# Mutational analysis of a 64-residue minibinder

The target is a polymerase beta nucleotidyltransferase domain-containing protein from unclassified Candidatus Omnitrophota.

Target sequence: MVTLLEITRSRLRQKILSYFFTNQDAHLYLRETASLLRDDPGNLSKELAKLIKDGIFVCDMRGRQKYFSLNKTYPLYKELKSIIFKTIGVEGSLKELVQSVEGISGACIYGSFAVNKAHAASDIDILIIGNPDEDALMHKLDALEKKLQREINYNIYSEHELKARIKKRDSFMLNILKRPHILLKGNLNGIQ

Starting binder: MRNRKNLDDEDRAALLARFLRRAGIEPGGDEDYDDYSPDEIRNSAQPILRLFFDDPEDIARFLQ

Structure prediction before any mutation:
């Protein structure tokens, strides 16, 4: 049970934290950030000033423009990154998404995001088990891709298809199940 | 009025409790913090607590 909307009541702060902690090397000036987040530059400037005062963000001048980025020397940077990831970032947003779609019996994140080795070009990889309405699922995933500014690669299998691939020792399926992964819904071992 | 019970989420509470322990409230700090004083770590917890708490009284209680 994930309560993503309660980490802060500021929708703008949620957008800022979710984007920057999902794209941790981002280095953007004000109007670029406002365009990306689809929000008012004045409100954004005020919120970024609060985050800089708190030590979570930094700014620097490039020419005559102020650029904003995460403060990676923030003493609790790794802890904050983990909290954001689990609540309003990749894991938290995907947990909420898969719970909102009927027909999903299991789901997980695998690949680089599951082992904290994601980089700027990394996609988010997810496995979905069940029989969801695929068009509805794809629309929700497309919206989340735009929010996170990351491509989401997904594979959907029925429980029957999962069992069949495990019996055939399919290398793709075995790699997902036997390597570290982040459970979003259900129990992938429940095929037994 | 105390209608802000959004911190009762067990996953968030567990993360926050672990976070507070690493901020010097509990023994057993991580070597990742070798470059920072205990006060710097504790002061860095306040902005994170403000992400979860709207009421300063609740923040003060966590810092005790």
């Amino acid at each position: 049970m994930v309560t993503l909307l309660e980490i802060t009541r500021s929708r703008l702060r949620q957008k800022i934290l979710s984007y920057f902690f999902t794209n941790q090397d981002a280095h953007l000036y004000l109007r670029e950030t406002a365009s990306l987040l689809r929000d008012d530059p004045g409100n954004l400037s005020k919120e970024l000033a609060k985050l800089i005062k708190d030590g979570i963000f930094v700014c620097d001048m490039r020419g005559r423009q102020k650029y904003f980025s995460l403060n990676k020397t923030y003493p609790l940077y790794k802890e904050l990154k983990s909290i954001i990831f689990k609540t309003i970032g990749v894991e938290g947003s995907l947990k909420e998404l898969v719970q909102s779609v009927e027909g999903i019996s299991g789901a997980c994140i695998y690949g680089s995001f599951a082992v904290n080795k994601a980089h700027a070009a990394s996609d988010i990889d997810i496995l979905i088990i069940g029989n969801p309405d695929e068009d509805a699922l794809m629309h929700k995933l497309d919206a989340l891709e735009k929010k996170l500014q990351r491509e989401i690669n997904y594979n959907i299998y029925s429980e029957h298809e999962l069992k069949a691939r495990i019996k055939k020792r399919d290398s793709f399926m075995l790699n997902i199940l036997k390597r570290p992964h982040i459970l979003l819904k259900g129990n992938l071992n429940g095929i037994q | 009025m105390r209608n802000r019970k959004n911190l009762d989420d067990e996953d968030r509470a567990a993360l926050l409790a672990r976070f507070l322990r690493r901020a010097g409230i509990e023994p057993g700090g991580d070597e990742d913090y070798d470059d920072y004083s205990p006060d710097e770590i504790r002061n860095s917890a306040q902005p994170i607590l403000r992400l979860f708490f709207d009421d300063p009284e609740d923040i003060a209680r966590f810092l005790q």

All structures are model-generated, and the binding effects are predicted from them rather than measured.

## 1. I25V + F62Y

The binder mutant I25V + F62Y outperforms the start in silico and becomes the parent sequence. Neither original residue has a steady target contact. V25, in a loop, now packs against target S82, I83 and K86, while Y62 in helix 3 grazes target V2 and L4. Binder F52 also reaches target I84. Broader nonpolar contact may explain the gain, although neither mutation is isolated.

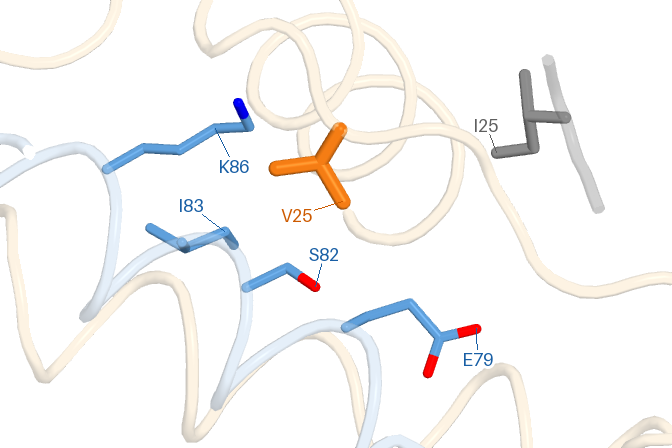
I25V beside target E79, S82, I83 and K86, with the old binder overlaid on the new pose (old side chain gray, new orange, target blue). Only one of the repeated predictions is pictured each time, with dashes for its possible hydrogen bonds; the discussion ignores those that don't recur across predictions.

## 2. D35P

D35P is a predicted loss, and no reliable bound structure emerges. Binder D35 has no steady target contact, so contacts offer no explanation; proline may restrict the loop's shape.

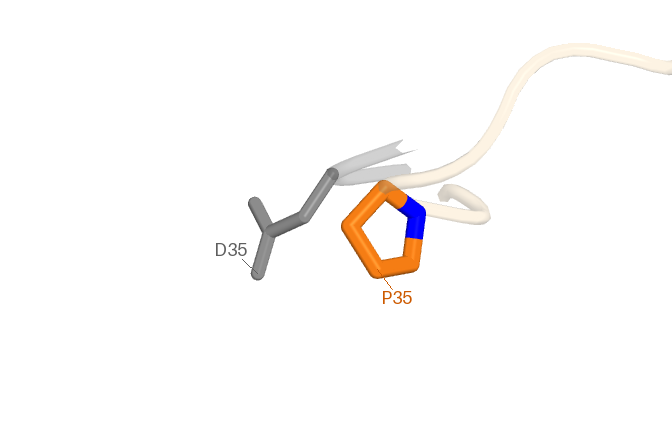
D35P, with no target residue close enough to draw.

## 3. P47A + I48T

P47A + I48T is expected to be a stronger binder and is carried forward. In helix 2, A47 retains proline's packing against target D54. T48 trades isoleucine's packing against target Y74, L76 and L80 for a hydrogen bond to Y74. Binder F19 gains contact with target L4, and binder F52 a backbone hydrogen bond to target T8. The new bonds or a more regular helix could contribute.

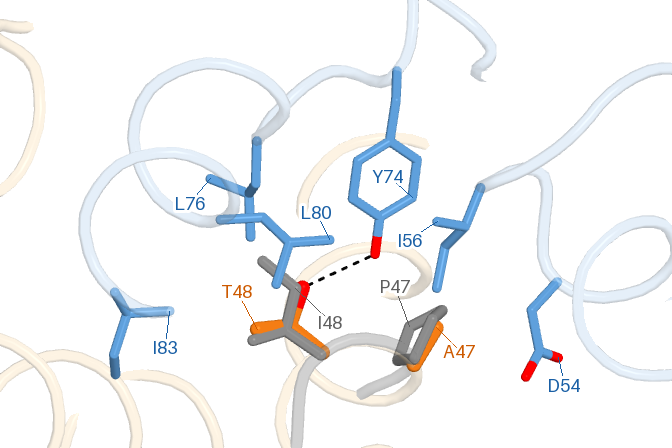
P47A + I48T among target D54, I56, Y74, L76, L80 and I83.

## 4. P27Y + Y33N + L51Y

P27Y + Y33N + L51Y underperforms severely in silico and cannot be placed confidently. In the parent sequence, P27 only brushes target E79, but Y33 packs against target L76 and E79 and hydrogen-bonds to the latter. Binder L51 rests against target L17, I56 and L80. Losing the ring at 33 or crowding position 51 are both plausible causes.

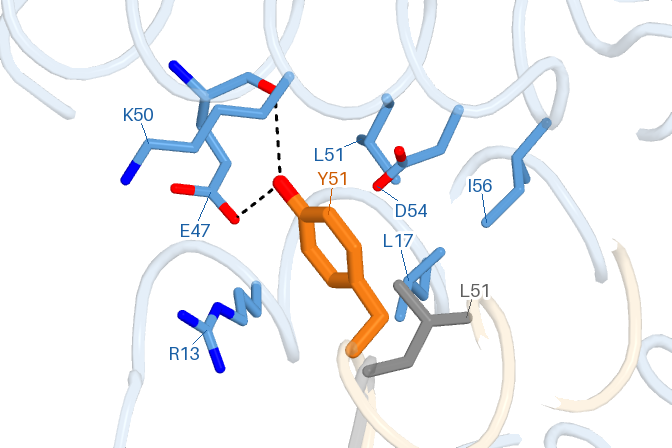
Binder L51Y near target R13, L17, D54 and I56.

## 5. L51A

L51A gives a predicted gain and joins the parent sequence. Leucine's packing and backbone hydrogen bond to target R13 give way to light contact with target R13, L17 and I56, while binder D54 gains packing against target R9. The reduced local contact does not explain the gain, although a smaller residue may let helix 2 settle more comfortably.

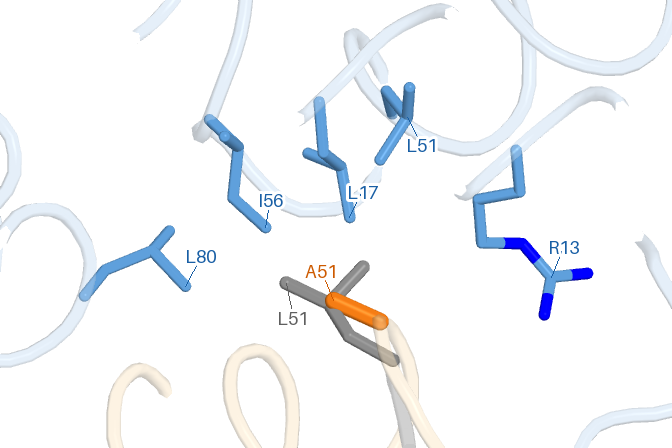
Binder L51A near target R13, L17, I56 and L80.

## 6. S44K + Y62M

A large predicted loss follows S44K + Y62M, leaving the binding mode uncertain. Binder S44 ordinarily sits against target Y74, P75 and L76, and binder Y62 against target T3 and L4. Lysine may be too long for the first site, or methionine a poor substitute for the ring at the second.

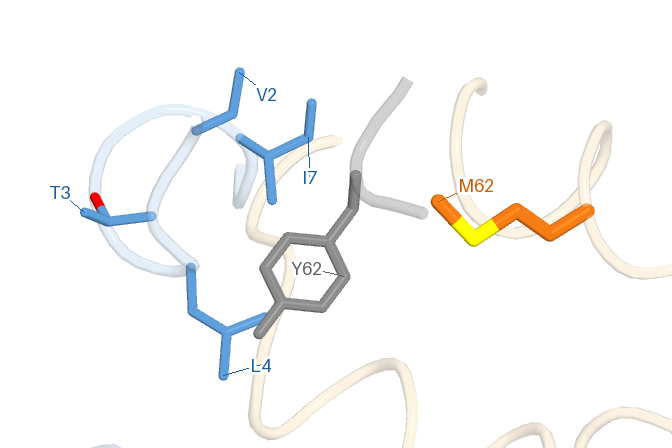
Y62M overlaid on the earlier pose, beside target V2, T3, L4 and I7.

## 7. P27M

P27M leaves predicted binding about the same and is not retained. The loop proline has no steady contact, and methionine only skims target L76 and E79, probably burying too little surface to matter.

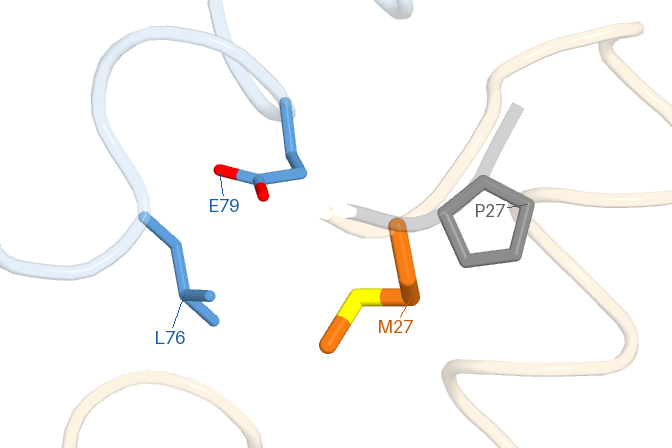
P27M beside target L76 and E79.

## 8. Y33H + I41V + R50A

Y33H + I41V + R50A roughly matches the parent sequence in silico and is set aside. H33 preserves packing against target L76 and the hydrogen bond to E79. V41 remains peripheral, and A50 forfeits arginine's salt bridge with target D54, while binder A47 gains contact with target Y74. The bridge may be dispensable, or its loss offset.

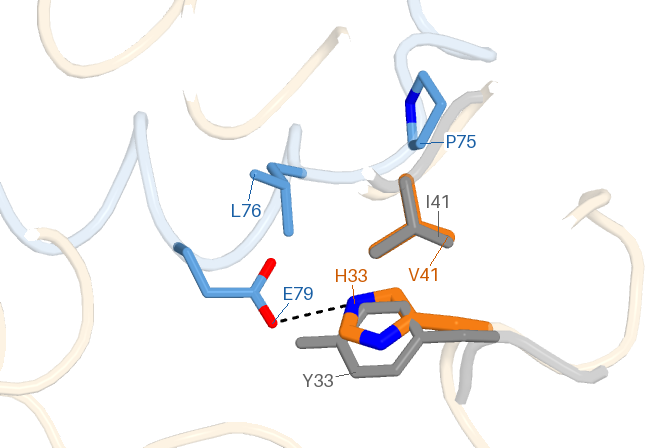
Y33H + I41V near target P75, L76 and E79.

## 9. A47W + R61W

A47W + R61W is expected to be a weaker binder. W47 still packs against target D54, gaining no partner despite its bulk. In helix 3, W61 only grazes target V2 and I7, where arginine packed against I7, and binder D58 also loses that contact. Looser packing around target I7 may be responsible.

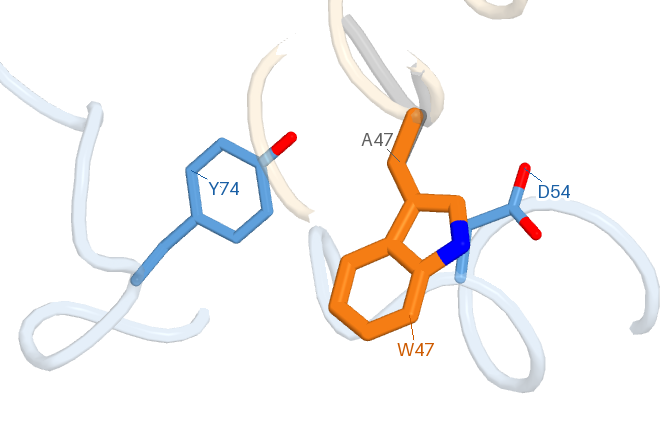
A47W beside target D54 and Y74.

## 10. S44Y

S44Y underperforms in silico. Tyrosine keeps serine's backbone hydrogen bond to target Y74 and its packing against Y74, P75 and L76. However, binder Y36 loses its hydrogen bond to the target T73 backbone, suggesting that the larger residue disturbs the neighboring fit.

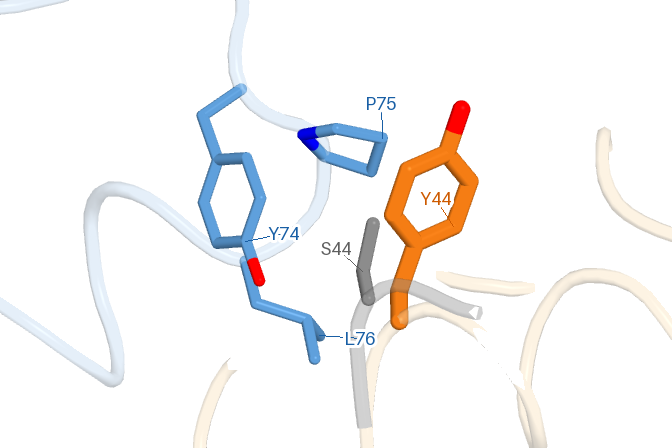
S44Y beside target Y74, P75 and L76.

## 11. Y36L + A51D

Y36L + A51D produces a large predicted loss, with no dependable pose. Y36L removes a loop tyrosine that packs against target P75 and bonds to target T73. A51D introduces charge near the nonpolar target residues L17 and I56, where shedding water would be costly. Either could account for the result.

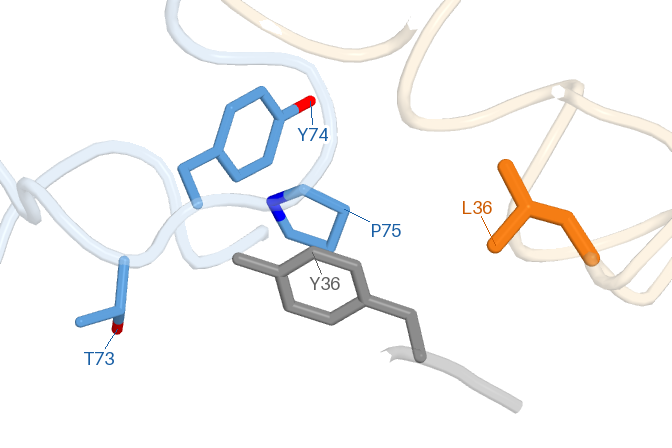
Y36L overlaid on the earlier pose, near target T73, Y74 and P75.

## 12. D54E

D54E is predicted to be neutral, so the parent sequence stands. This binder loop position still packs against target R9, but loses its salt bridge with target R13 and approaches the like-charged target E47. These apparently unfavorable changes do not explain the even result.

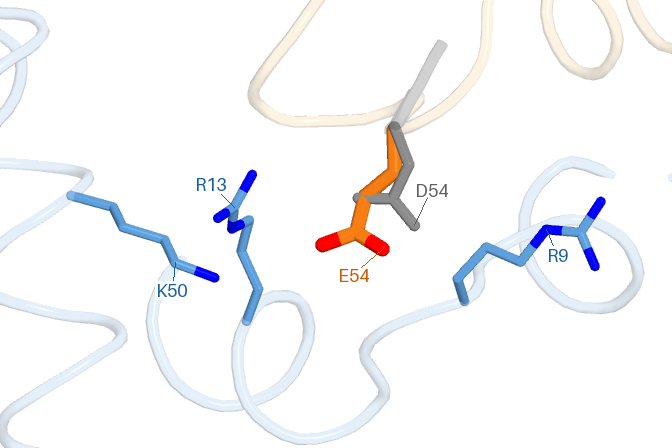
Binder D54E near target R9, R13 and K50.

## 13. F52W

F52W is expected to be a much weaker binder, and its placement is unreliable. Binder F52 projects from helix 2 into a hydrophobic patch formed by target L4, L80, I83 and I84. Tryptophan is also aromatic, so the likely problem is its larger ring system.

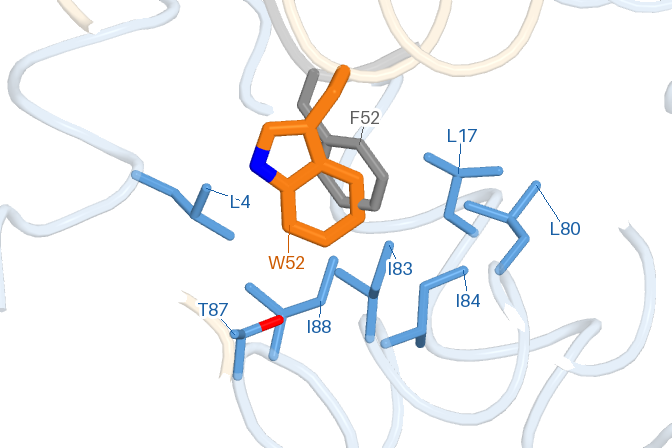
F52W among target L4, L17, L80, I83 and I84.

## 14. Y36F + S44A

Predicted binding is essentially unchanged by Y36F + S44A, which is not adopted. F36 keeps the packing against target P75 but lacks the hydroxyl that bonds to target T73. A44 reproduces serine's contacts, consistent with a hydrogen bond made through the backbone.

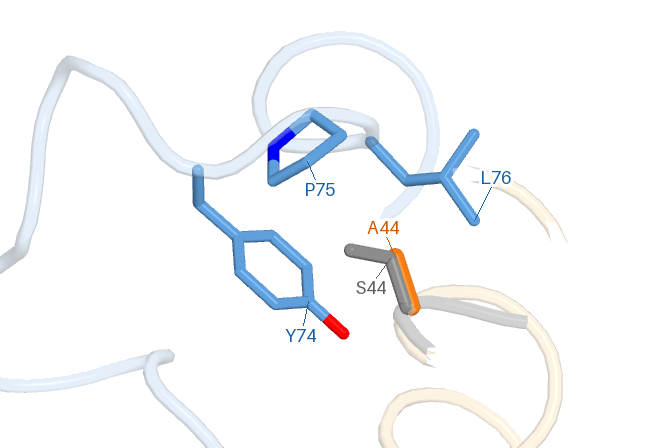
S44A beside target Y74, P75 and L76.

## 15. Y36F

Y36F alone also ties in silico and is not kept. Contact with target P75 persists without the bond to target T73, suggesting that the ring matters more than the hydroxyl. Losing this bond is therefore unlikely to explain the S44Y result by itself.

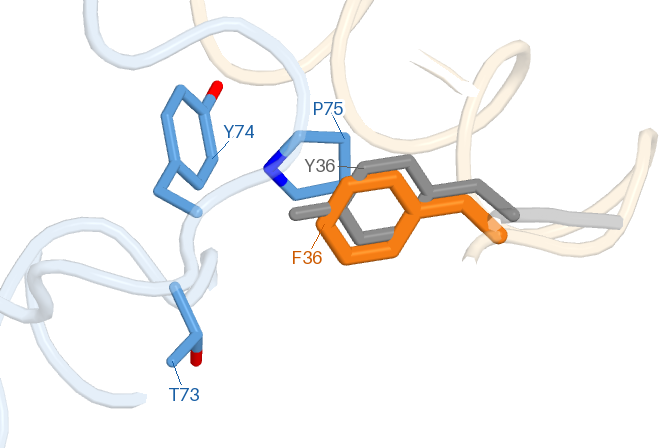
Y36F near target T73, Y74 and P75.

## 16. F19Q + Y33L + F53M

F19Q + Y33L + F53M underperforms heavily in silico and yields no trustworthy complex. It removes three binder rings: F19 from target L4 and I83, Y33 from target L76 and E79, and F53 from target L4 and I7. Lost aromatic packing is a plausible cause, but the individual effects cannot be separated.

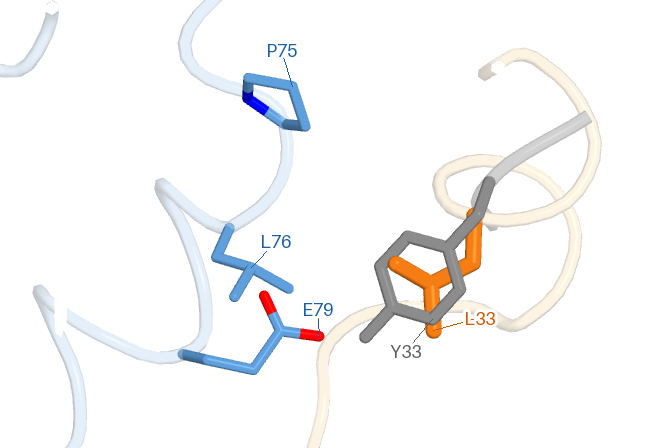
Y33L near target P75, L76 and E79.

## 17. A23N

A23N brings a predicted gain and enters the parent sequence. In helix 1, alanine only just reaches target I83, K86 and T87, whereas asparagine packs against I83 and T87. Its extra length appears to fill a gap.

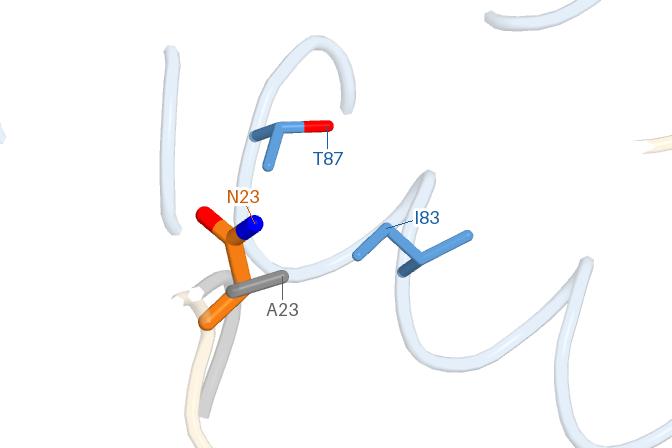
A23N beside target I83 and T87.

## 18. P27M + S44A + A45V

P27M + S44A + A45V outperforms the parent sequence in silico and is retained. Local contacts change little: M27 brushes target L76 and E79, A44 keeps serine's partners, and V45, like alanine, grazes target L76. The backbone hydrogen bond to target R13 shifts from binder A51 to R50. Binder F52 gains one to target T8, while binder D58 loses a salt bridge with target R9. A subtle repositioning may be responsible. P27M and S44A appeared in neutral mutants earlier, but A45V is not tested alone and cannot take sole credit.

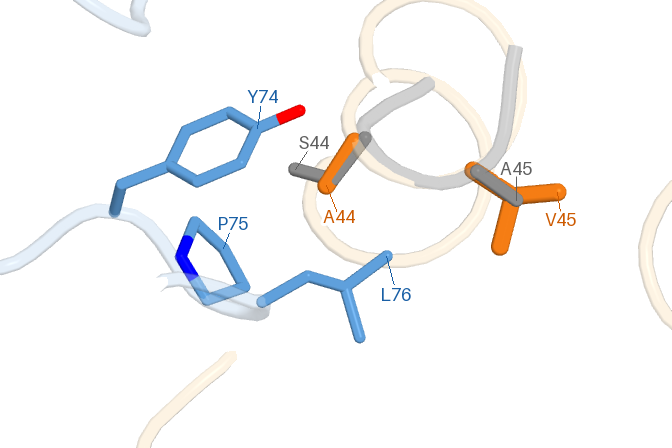
S44A + A45V near target Y74, P75 and L76.

## Final design and target preferences

The best design carries A23N + I25V + P27M + S44A + A45V + P47A + I48T + L51A + F62Y. It is expected to be a far stronger binder than the start, and its interface is modelled with confidence.

Final sequence: MRNRKNLDDEDRAALLARFLRRNGVEMGGDEDYDDYSPDEIRNAVQATLRAFFDDPEDIARYLQ

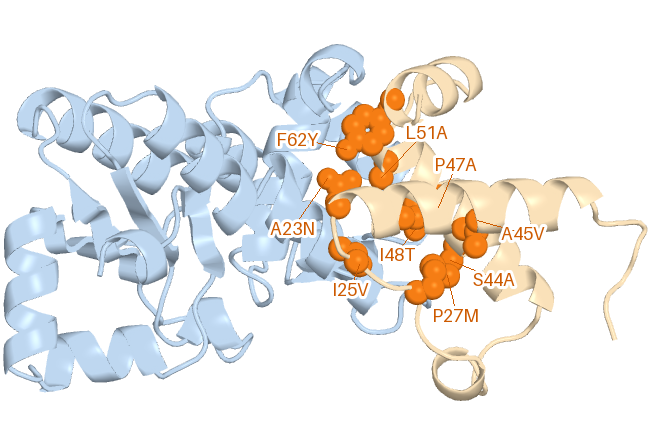
The final complex, with the target pale blue, the binder pale orange and side chains that differ from the start as orange spheres.

The predictions favor aromatic coverage of the target's hydrophobic surface around L4, I7, L80, I83 and I84, supplied by binder F19, F52, F53 and Y62. Modestly sized binder residues N23 and V25 extend the packing around target I83.

Along target Y74 to E79, the models favor rings at binder positions 33 and 36, with hydrogen bonding from 33, a small residue at 44, and threonine at 48 bonding to target Y74. Alanine suits binder positions 47 and 51. Salt bridges from binder R50 and D54, to target D54 and R13 respectively, appear less critical.

In the binder, the predictions disfavor tryptophan at 52, tyrosine at 44 and proline at 35. Combined mutants also caution, less conclusively, against bulk or charge at 51, lysine at 44, tryptophans at 47 and 61, and removal of the interface rings.